Antibody Fv designs against a Devosia SpoVG family protein

The binder covered a surface of the Devosia SpoVG family protein made up of a helix near the C-terminus, the tail that follows it, and a neighbouring patch of strands and loop. The helix offered both charged and nonpolar side chains, while the strand patch was largely hydrophobic. All structures and binding changes described here were predicted by a computational model, and none was observed in an experiment.

Target sequence: MRVIQTHLMAPSGHRTGHTCLGFFDLELSSNVRLYKIALLRMRDGRFRSVAPYAGKNLAATFSPALAERITALALDAFGEHAHAA

Starting Fv: VH: DVQLQESGPSLVKPSQTLSLTCSVTGDSITRVLVSWIRKFPGNRLEYMGYVFNKDITYYNPSLKSRISITRDTSKNQYYLDLNSVTTEDTATYYCANISGKYWGQGTLVTVSA VL: DIVLTQSPATLSVTPGNSVSLSCRASQSVYELLHWYQQKSHESPRLLIKFVDERMSGIPSRFSGSGSGTDFTLSINSVETEDFGMYFCQQRRSINLTFGGGTKLEIK

Computed backbone of the complex, before any changes:
Amino acid sequence: MRVIQTHLMAPSGHRTGHTCLGFFDLELSSNVRLYKIALLRMRDGRFRSVAPYAGKNLAATFSPALAERITALALDAFGEHAHAA
Amino acid sequence: DVQLQESGPSLVKPSQTLSLTCSVTGDSITRVLVSWIRKFPGNRLEYMGYVFNKDITYYNPSLKSRISITRDTSKNQYYLDLNSVTTEDTATYYCANISGKYWGQGTLVTVSA
Amino acid sequence: DIVLTQSPATLSVTPGNSVSLSCRASQSVYELLHWYQQKSHESPRLLIKFVDERMSGIPSRFSGSGSGTDFTLSINSVETEDFGMYFCQQRRSINLTFGGGTKLEIK
Repeated sequence: MRVIQTHLMAPSGHRTGHTCLGFFDLELSSNVRLYKIALLRMRDGRFRSVAPYAGKNLAATFSPALAERITALALDAFGEHAHAA
Repeated sequence: DVQLQESGPSLVKPSQTLSLTCSVTGDSITRVLVSWIRKFPGNRLEYMGYVFNKDITYYNPSLKSRISITRDTSKNQYYLDLNSVTTEDTATYYCANISGKYWGQGTLVTVSA
Repeated sequence: DIVLTQSPATLSVTPGNSVSLSCRASQSVYELLHWYQQKSHESPRLLIKFVDERMSGIPSRFSGSGSGTDFTLSINSVETEDFGMYFCQQRRSINLTFGGGTKLEIK
């Protein structure tokens, strides 16, 4: 499981009510890639990852353990994004 | 090539504010997200906090309101302020990117009367 | 806080022999564990991220294993350049914590 690409953005509102910091693409396994997962900052200071939407509905949901793992990978990848040059 | 370097005073008196600068070269700090870590005598490492995006920060609860991490994008620098220091704040202070891939060289700060 | 306990505190080894360094977490951290090396008068160096992902430029004699609460850093055929401190770090909690370290020294 690895982050493919990140898109860091200026903080903005998200439909969940949390602050959106950007989006990232994830290779969940060799057979599954997810695109445009949102990285969010909650008011209590925790980070959260939200699967892409298909219209009004989430295209997928993550178990709590998987969501924590995905969020940790995203934070590392956003921390490395700026040094690709 | 991204490089980080800490600077600031090596000696601070108790009750004063410890102020350090992390200078970043090789990329803009809008893309290099910096955290601060300190190493105490006896080799214990403590993660102090970071700035993620503009005004979004995380601080170690053990440092509570004593710590402030800020940045100035025009100077490409991050800053650490630690208020009301005691001798227990004597440590080597590092700046590093959030992933821990890039580290500064570290700067020893001694808090002594 | 998630407490990481590293053992042994000091490990003496003759170059050419293999060693294993232990890191135990007070609660599960899944695979969200990093290993750092710190030599005298140097900054920490990220060796392995997420248990077993060796960083670019790290020799293949370094490997990591484990999950949940029990993790191991293995060094096959220790070289003289490998002596120094080794720290584990958990990345499950936003309050990132380090282990107390293991000093690897020449026997």

Numbering runs sequentially along each chain and does not follow an antibody scheme. Binder residues carry the prefix VH or VL, and residues without a prefix belong to the target. In the starting design, the VL loops lay along the helix at A65, E68, R69, A72, L73 and D76. CDR-H2 covered the patch around L8, P11, L21, R41 and F47, and CDR-H3 sat by D76, G79 and E80. Each trial was made on the current lead, the best design up to that point, and was compared with it.

Trial 1. VL E31W replaced a CDR-L1 glutamate that formed a salt bridge with R69 on the helix. The variant was a much poorer predicted binder and was set aside. The model could not place it on the target with confidence, so its contacts were unknown. Tryptophan cannot supply the negative charge that paired with R69, and that loss, perhaps with the added bulk, was the likely cause.

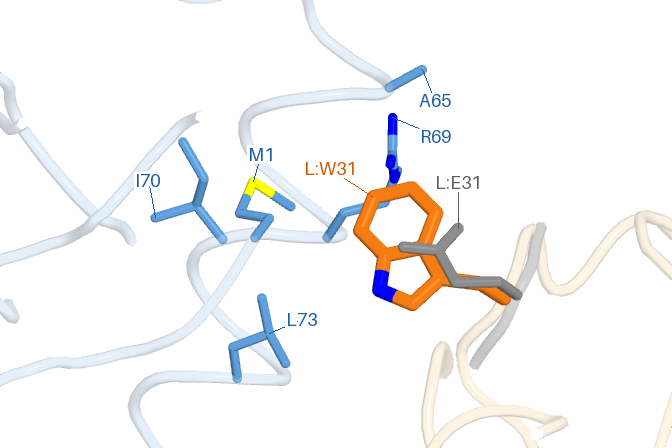
VL E31W laid onto the earlier design's pose near A65, R69 and L73, with the old side chain in gray, the new one in orange and target residues in blue. Throughout, dashed lines are the polar contacts of just the one model drawn; a bond that most other predictions lack is treated as absent in the text.

Trial 2. VH N53M changed a CDR-H2 asparagine that hydrogen-bonded to the backbone of M9 and rested against P11. This was expected to reduce affinity sharply, and the replacement was dropped. No reliable binding geometry emerged. A flexible methionine has no good hydrogen-bonding group, and it may have given up the backbone interaction without offering a well-fitting surface in return.

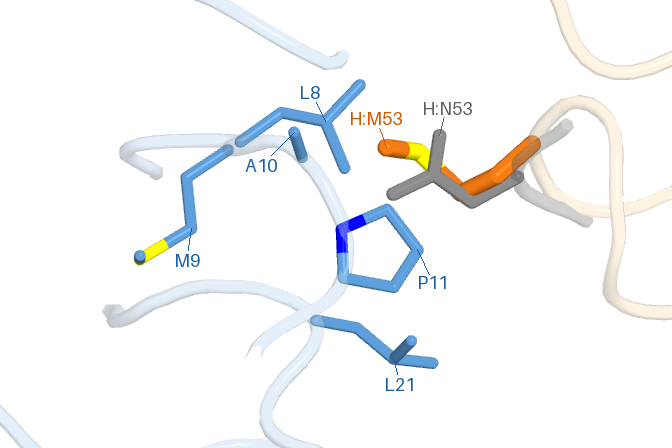
VH N53M beside target residues L8, M9, A10, P11 and L21.

Trial 3. VH S99P put proline in place of a CDR-H3 serine that lay against D76 and E80. The result was a poorer predicted binder, so serine stayed. The pose was uncertain. Proline removes both the hydroxyl and the backbone NH and restricts the shape of the loop, any of which could matter beside two carboxylates.

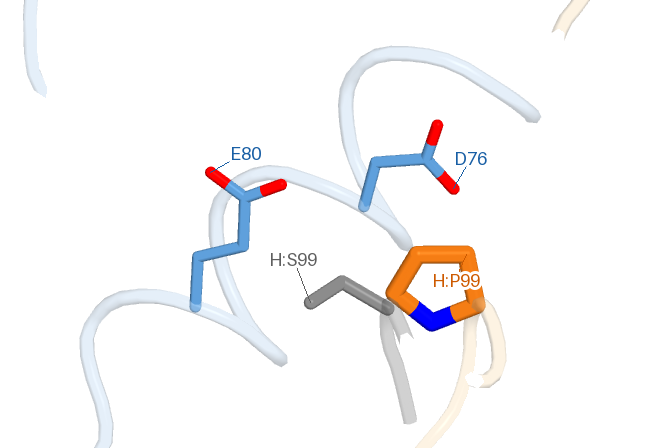
VH S99P with target residues D76 and E80.

Trial 4. VH S99Y exchanged the same serine, next to D76 and E80, for tyrosine. Predicted affinity fell steeply, and the current lead was unchanged. Here too the model settled on no dependable pose. Tyrosine keeps a hydroxyl but carries it at the far end of a large ring, so it probably could not stand in for a small polar residue close to the helix.

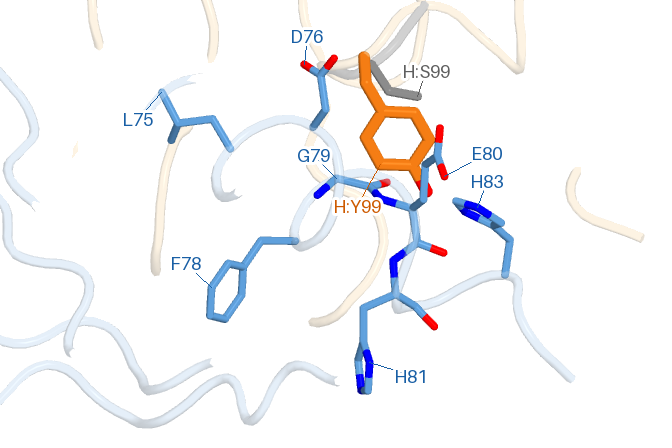
VH S99Y laid onto the earlier design's pose, among L75, D76, G79, E80 and H83.

Trial 5. VH K101H altered a CDR-H3 lysine that only grazed E80. The variant was a far poorer predicted binder and was not kept. It had no trustworthy pose, and so slight an original contact did not explain the size of the loss. The lysine may have helped through its charge near the acidic end of the helix, or by supporting the loop.

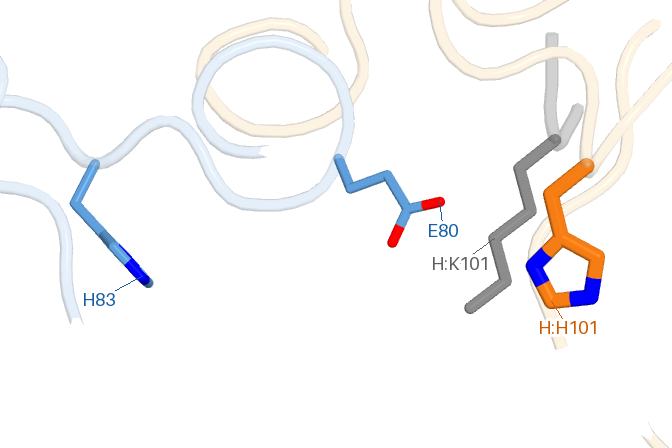
VH K101H near target residues E80 and H83.

Trial 6. VH N53Y, VH S99P and VL M55E were made together. VH N53 had bonded to the M9 backbone and touched P11, VH S99 had met D76 and E80, and VL M55 in CDR-L2 had no stable contact with the target. The combination was expected to reduce affinity and was discarded. Its placement was unresolved. VH S99P had been unfavorable alone and could have accounted for the loss, so the trial said little about the other two replacements.

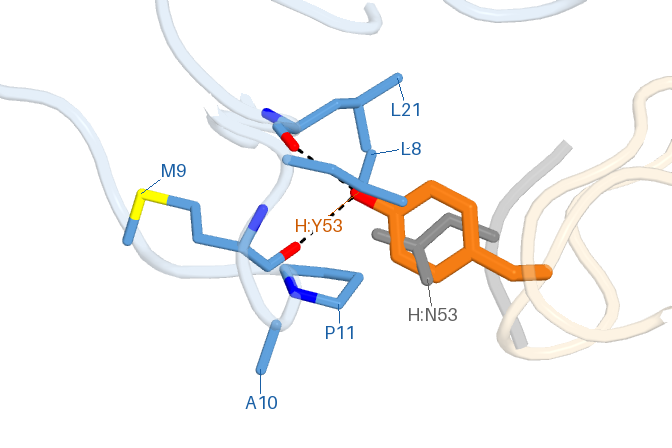
VH N53Y with the target's L8, M9, A10, P11 and L21.

Trial 7. This trial combined VH F52W, VH D55G and VL R92K. VH F52 in CDR-H2 sat in a hydrophobic patch formed by L8, L21, L39, F47, L75 and F78. VH D55 made no lasting target contact, and VL R92 in CDR-L3 formed a salt bridge with E68. Together the replacements gave a poorer predicted binder, and none was retained. The model offered no firm pose. Tryptophan may have been too large for the patch, glycine may have loosened the loop, or lysine may have reached E68 less well than arginine, but these effects could not be separated.

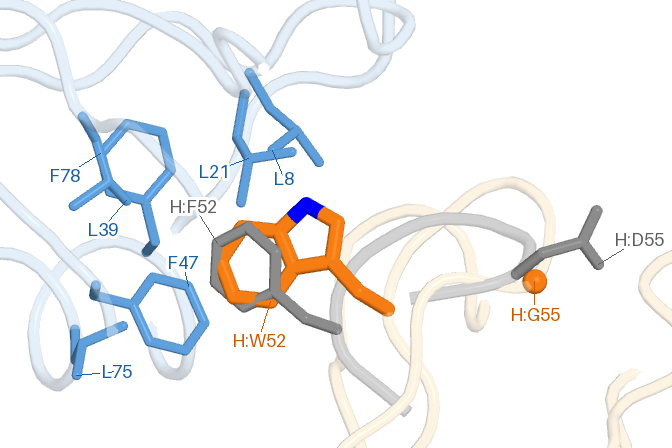
VH F52W and VH D55G, shown with L8, L21, L39, F47, L75 and F78.

Trial 8. VH F52Y added a hydroxyl to the ring that occupied the hydrophobic patch from L8 and L21 across to F78. Predicted affinity was essentially unchanged, and the current lead kept its phenylalanine. The tyrosine lay against P11 and L21, without the other contacts of the old ring. VH I98 gained contact with L75, while VH I56 lost contact with L21. The interface appeared to accommodate a ring of similar size by trading contacts, with no net benefit.

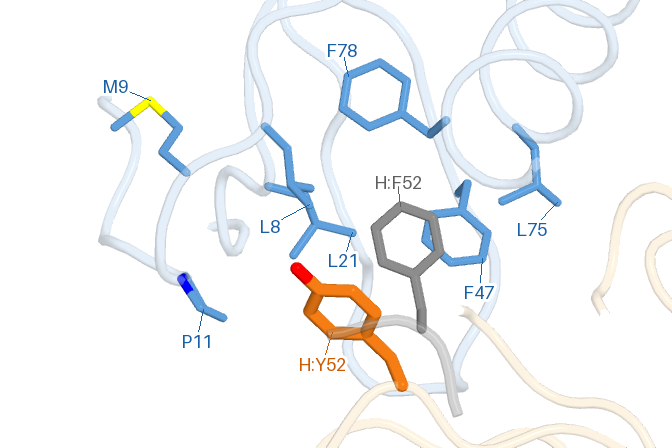
VH F52Y amid target residues including L8, P11, L21, F47 and F78.

Trial 9. VH L33I, VH N53Y and VH I98R changed one position in each VH CDR. VH L33 had only brushed F78, VH N53 had bonded to the M9 backbone beside P11, and VH I98 had lightly touched L75 and G79. This variant was a better predicted binder and became the current lead, with all three replacements carried forward. VH I33 settled against G79, and VH Y53 spread across L8, M9, A10 and P11. VH R98 leaned on L75 and formed a salt bridge with D76. Elsewhere, VH K54 gained contact with P11, while VH R31 lost A82 and VH F52 lost L8 and F47. A broad ring suits a mostly nonpolar loop, and arginine can lay its aliphatic stem on a leucine while pairing with the adjacent aspartate. Both were plausible contributors, although no replacement in the set was tested alone.

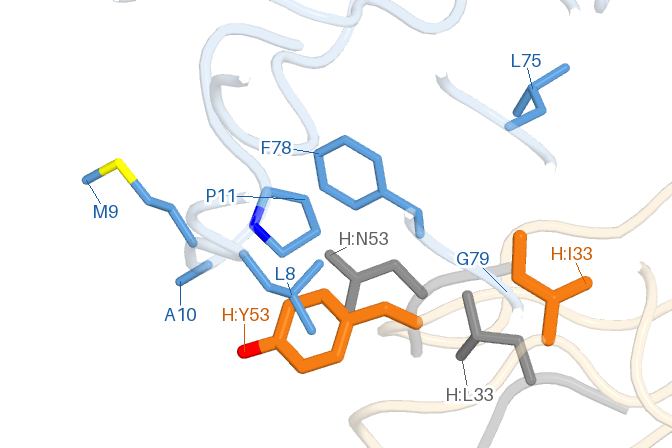
VH N53Y and VH L33I with L8, M9, P11, F78 and G79.

Trial 10. VH R31N, VH T57V and VL L32W were introduced together. VH R31 in CDR-H1 had marginal contact with L8, F78 and H81, VH T57 hydrogen-bonded to R41 through its backbone, and VL L32 rested on R69 and A72. The set was expected to reduce affinity greatly and was rejected. No convincing pose was found. Tryptophan might have crowded the helix where leucine had fitted, though the two VH replacements could also have contributed.

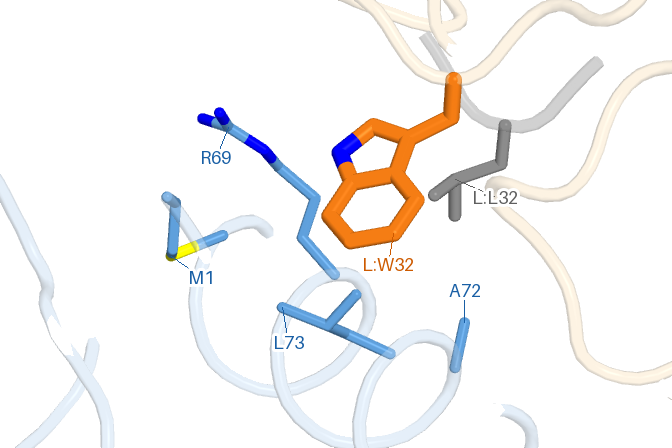
VL L32W beside M1, R69, A72 and L73.

Trial 11. VH N97R was joined by VL R91W and VL R92Y. VH N97 in CDR-H3 had only skimmed G79 and E80, whereas the two CDR-L3 arginines formed salt bridges, VL R91 with D76 and VL R92 with E68. A much poorer predicted binder resulted, and the current lead stood. The model could not position the variant reliably. Removing two charge partners of the helix at once was a likely cause, but the share due to VH N97R was unknown.

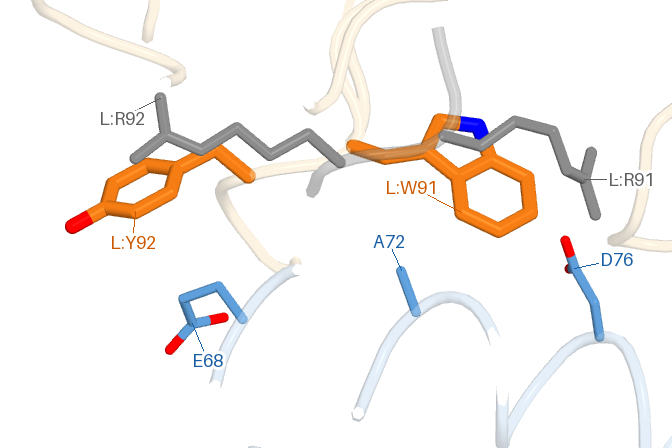
VL R91W and VL R92Y with target residues E68, A72 and D76.

Trial 12. The replacements were VH Y50D, VH N97G and VL L32M. VH Y50 had been in faint contact with F47, VH N97 had skimmed G79 and E80, and VL L32 had lain on R69 and A72. Affinity was predicted to drop a long way, so none was adopted. VL M32 kept the leucine's contacts, but neither VH D50 nor VH G97 held any with the target. VH F52 gained F47 and L75 and lost F78, VH R98 lost L75, and VH K54 gained a hydrogen bond to the C20 backbone. These mixed shifts did not clearly explain the loss. A carboxylate near F47 or a more flexible CDR-H3 might have been costly.

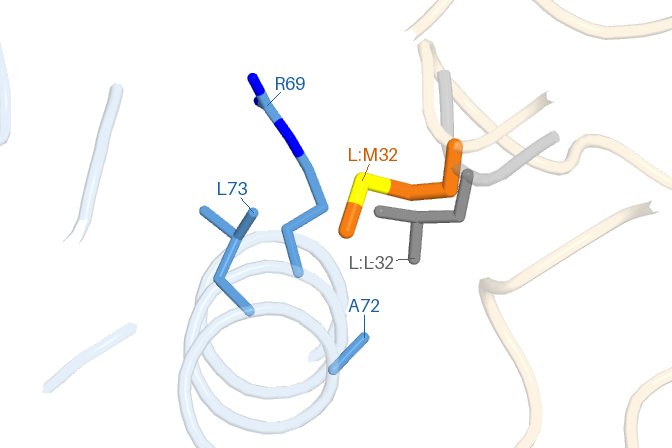
VL L32M against R69, A72 and L73.

Trial 13. VH S99D replaced the serine that, in the current lead, touched E80 and hydrogen-bonded to it. The variant was a far poorer predicted binder and went no further. Its pose remained in doubt. Aspartate is fairly small, but it would swap a hydrogen-bond donor for a negative charge close to D76 and E80, making repulsion a reasonable explanation.

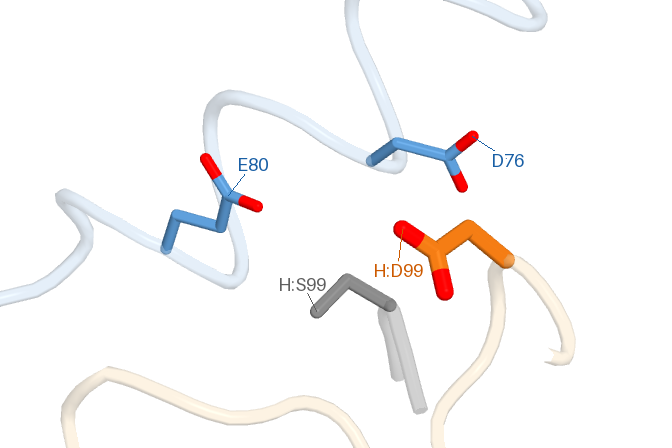
VH S99D next to D76 and E80.

Trial 14. VH Y53F, VH T57E and VL E31S were tested as a set. VH Y53 had covered L8 through P11, the VH T57 backbone had bonded to R41, and VL E31 had paired with R69. The changes were expected to reduce affinity and were not carried forward. VH F53 lay on L8 and L21, VH E57 hardly reached R41, and VL S31 made no stable contact. New backbone hydrogen bonds linked VH R31 to E80 and both VH V32 and VH I33 to G79, while VH S99 lost its packing against E80 and VL Y30 lost R69. The missing R69 salt bridge agreed with trial 1 as a possible cause, though weaker coverage of the M9 to P11 stretch could also have mattered.

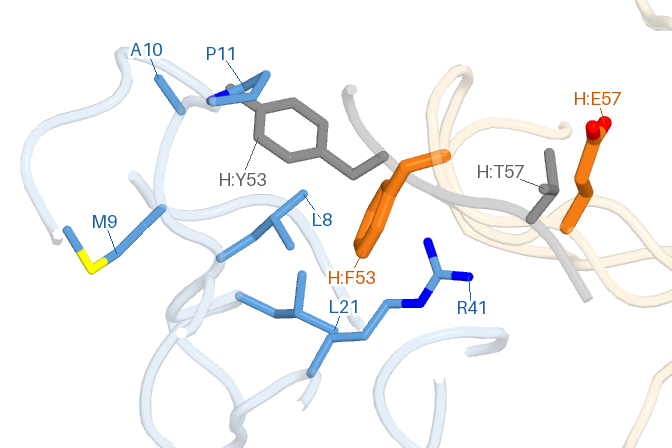
VH Y53F and VH T57E with L8, M9, P11, L21 and R41.

Trial 15. This trial brought together VH Y53W, VH N97G and VH K101R. The tyrosine had spanned L8 through P11, VH N97 had been at the edge of G79 and E80, and VH K101 had grazed E80. The variant was a poorer predicted binder, leaving the current lead in place. VH W53 touched only L8 and M9, and neither VH G97 nor VH R101 kept a steady contact. The larger ring thus covered less of the loop, and CDR-H3 lost its light touches at the end of the helix. Either might have contributed, and keeping a positive charge at VH 101 did not protect the set from a loss.

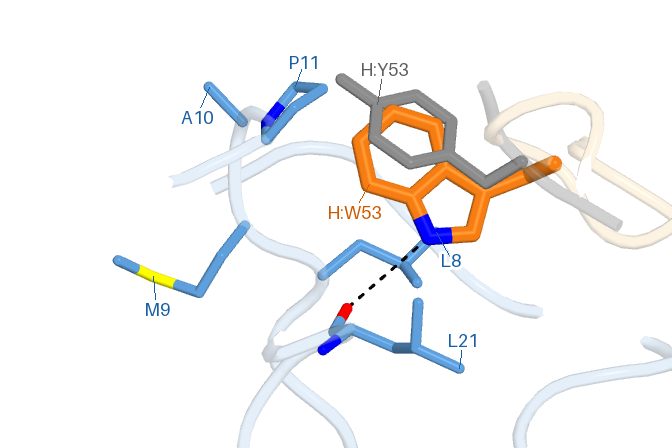
VH Y53W beside L8, M9, A10, P11 and L21.

Trial 16. VH S99F put phenylalanine where serine had touched and hydrogen-bonded to E80. This was expected to reduce affinity, and serine was again retained. The ring lay against D76 and E80 without the hydrogen bond, and VL L32 shifted its contact from A72 to L73. There was room for a ring in this model, but a nonpolar face is a poor partner for carboxylates. Taken with the proline, tyrosine and aspartate variants, this suggested a preference for a small, neutral hydrogen-bond donor.

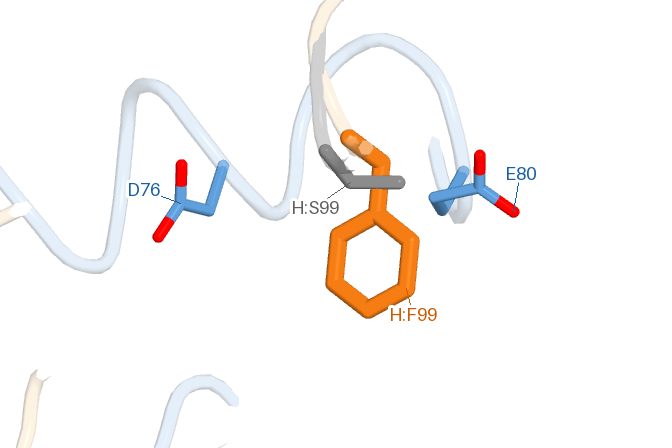
VH S99F with target residues D76 and E80.

Trial 17. VH R31Y changed the CDR-H1 arginine that made only glancing contact with L8, F78 and H81. The replacement was expected to enhance affinity, and the variant became the current lead. The tyrosine rested against L8 and A82. VH I33 also gained contact with F78, and hydrogen bonds appeared from VL Y30 to E68 and from VL H34 to D76. The gain belonged to this one replacement, probably because an aromatic ring matched the nonpolar rim better than a mobile, charged side chain did.

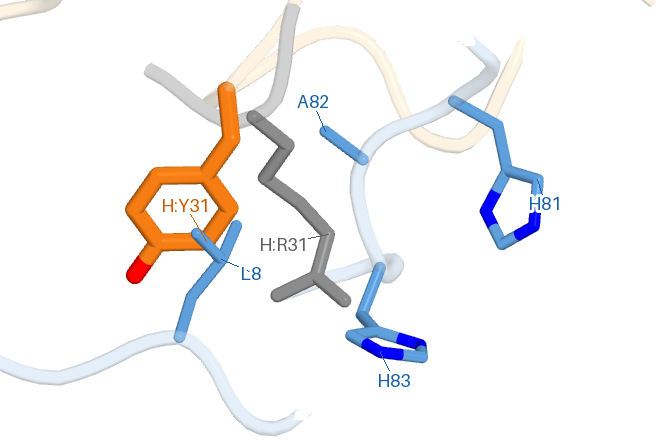
VH R31Y near L8, H81, A82 and H83.

Trial 18. VL I94Q replaced a CDR-L3 isoleucine that lay against F47. The variant was a better predicted binder and was taken as the current lead. The glutamine also lay against F47, so the contacts did not explain the improvement. Its methylene groups may have preserved the packing while its amide better suited a partly exposed position.

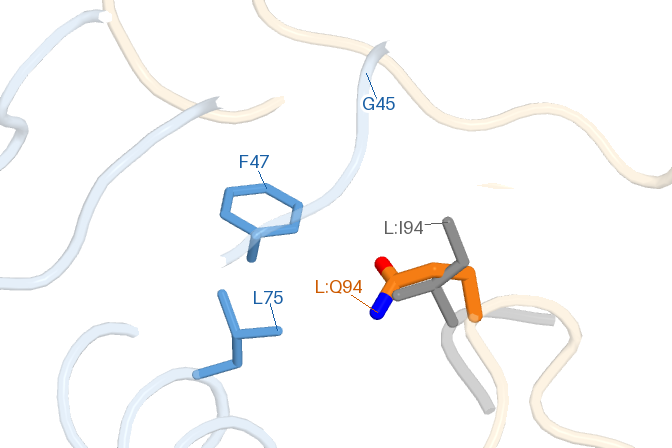
VL I94Q with target residues G45, F47 and L75.

The best design overall was the product of trial 18, carrying VH R31Y, VH L33I, VH N53Y, VH I98R and VL I94Q. It was a far better predicted binder than the starting Fv, although the model was only moderately confident of its interface.

Final Fv: VH: DVQLQESGPSLVKPSQTLSLTCSVTGDSITYVIVSWIRKFPGNRLEYMGYVFYKDITYYNPSLKSRISITRDTSKNQYYLDLNSVTTEDTATYYCANRSGKYWGQGTLVTVSA VL: DIVLTQSPATLSVTPGNSVSLSCRASQSVYELLHWYQQKSHESPRLLIKFVDERMSGIPSRFSGSGSGTDFTLSINSVETEDFGMYFCQQRRSQNLTFGGGTKLEIK

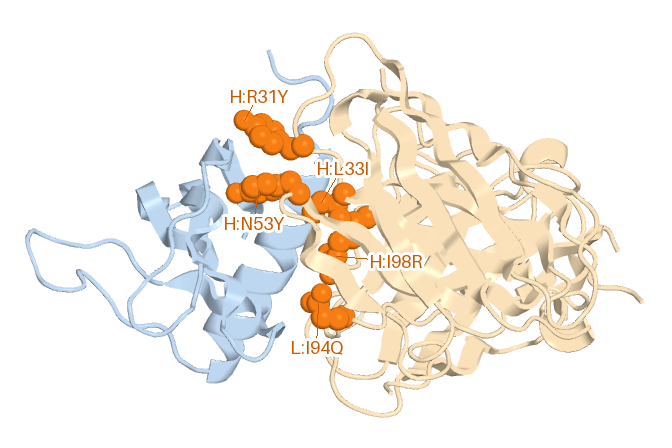
The whole final complex, with the target in pale blue, the binder in pale orange and the side chains that differ from the start as orange spheres.

Along the helix, the predictions favored charge pairing. In the final model, VL E31 paired with R69, VL R92 with E68, both VL R91 and VH R98 with D76, and the framework residue VL K49 with E80. VL Y30, VL L32 and VL F50 covered the helix surface between those charges. Beside D76 and E80, serine at VH 99 was preferred to every alternative tried.

On the strand and loop patch and the adjoining end of the helix, the predictions favored medium-sized aromatic and aliphatic side chains. VH Y31 and VH F52 covered L8, VH I33 met F78 and G79, and VH I56 lay on L21 and R41. Tyrosine at VH 53 offered both a ring for P11 and L21 and hydrogen bonding to the backbone of M9 and L21. Tyrosine was also tolerated at VH 52, and glutamine was preferred to isoleucine at VL 94, next to F47.

The single replacements that the predictions disfavored were tryptophan at VL 31, methionine at VH 53, histidine at VH 101, and proline, aromatic or acidic residues at VH 99. Evidence from combined replacements was weaker, but it argued against removing the CDR-L3 arginines, putting glycine at VH 97, or using tryptophan at VH 52, VH 53 or VL 32.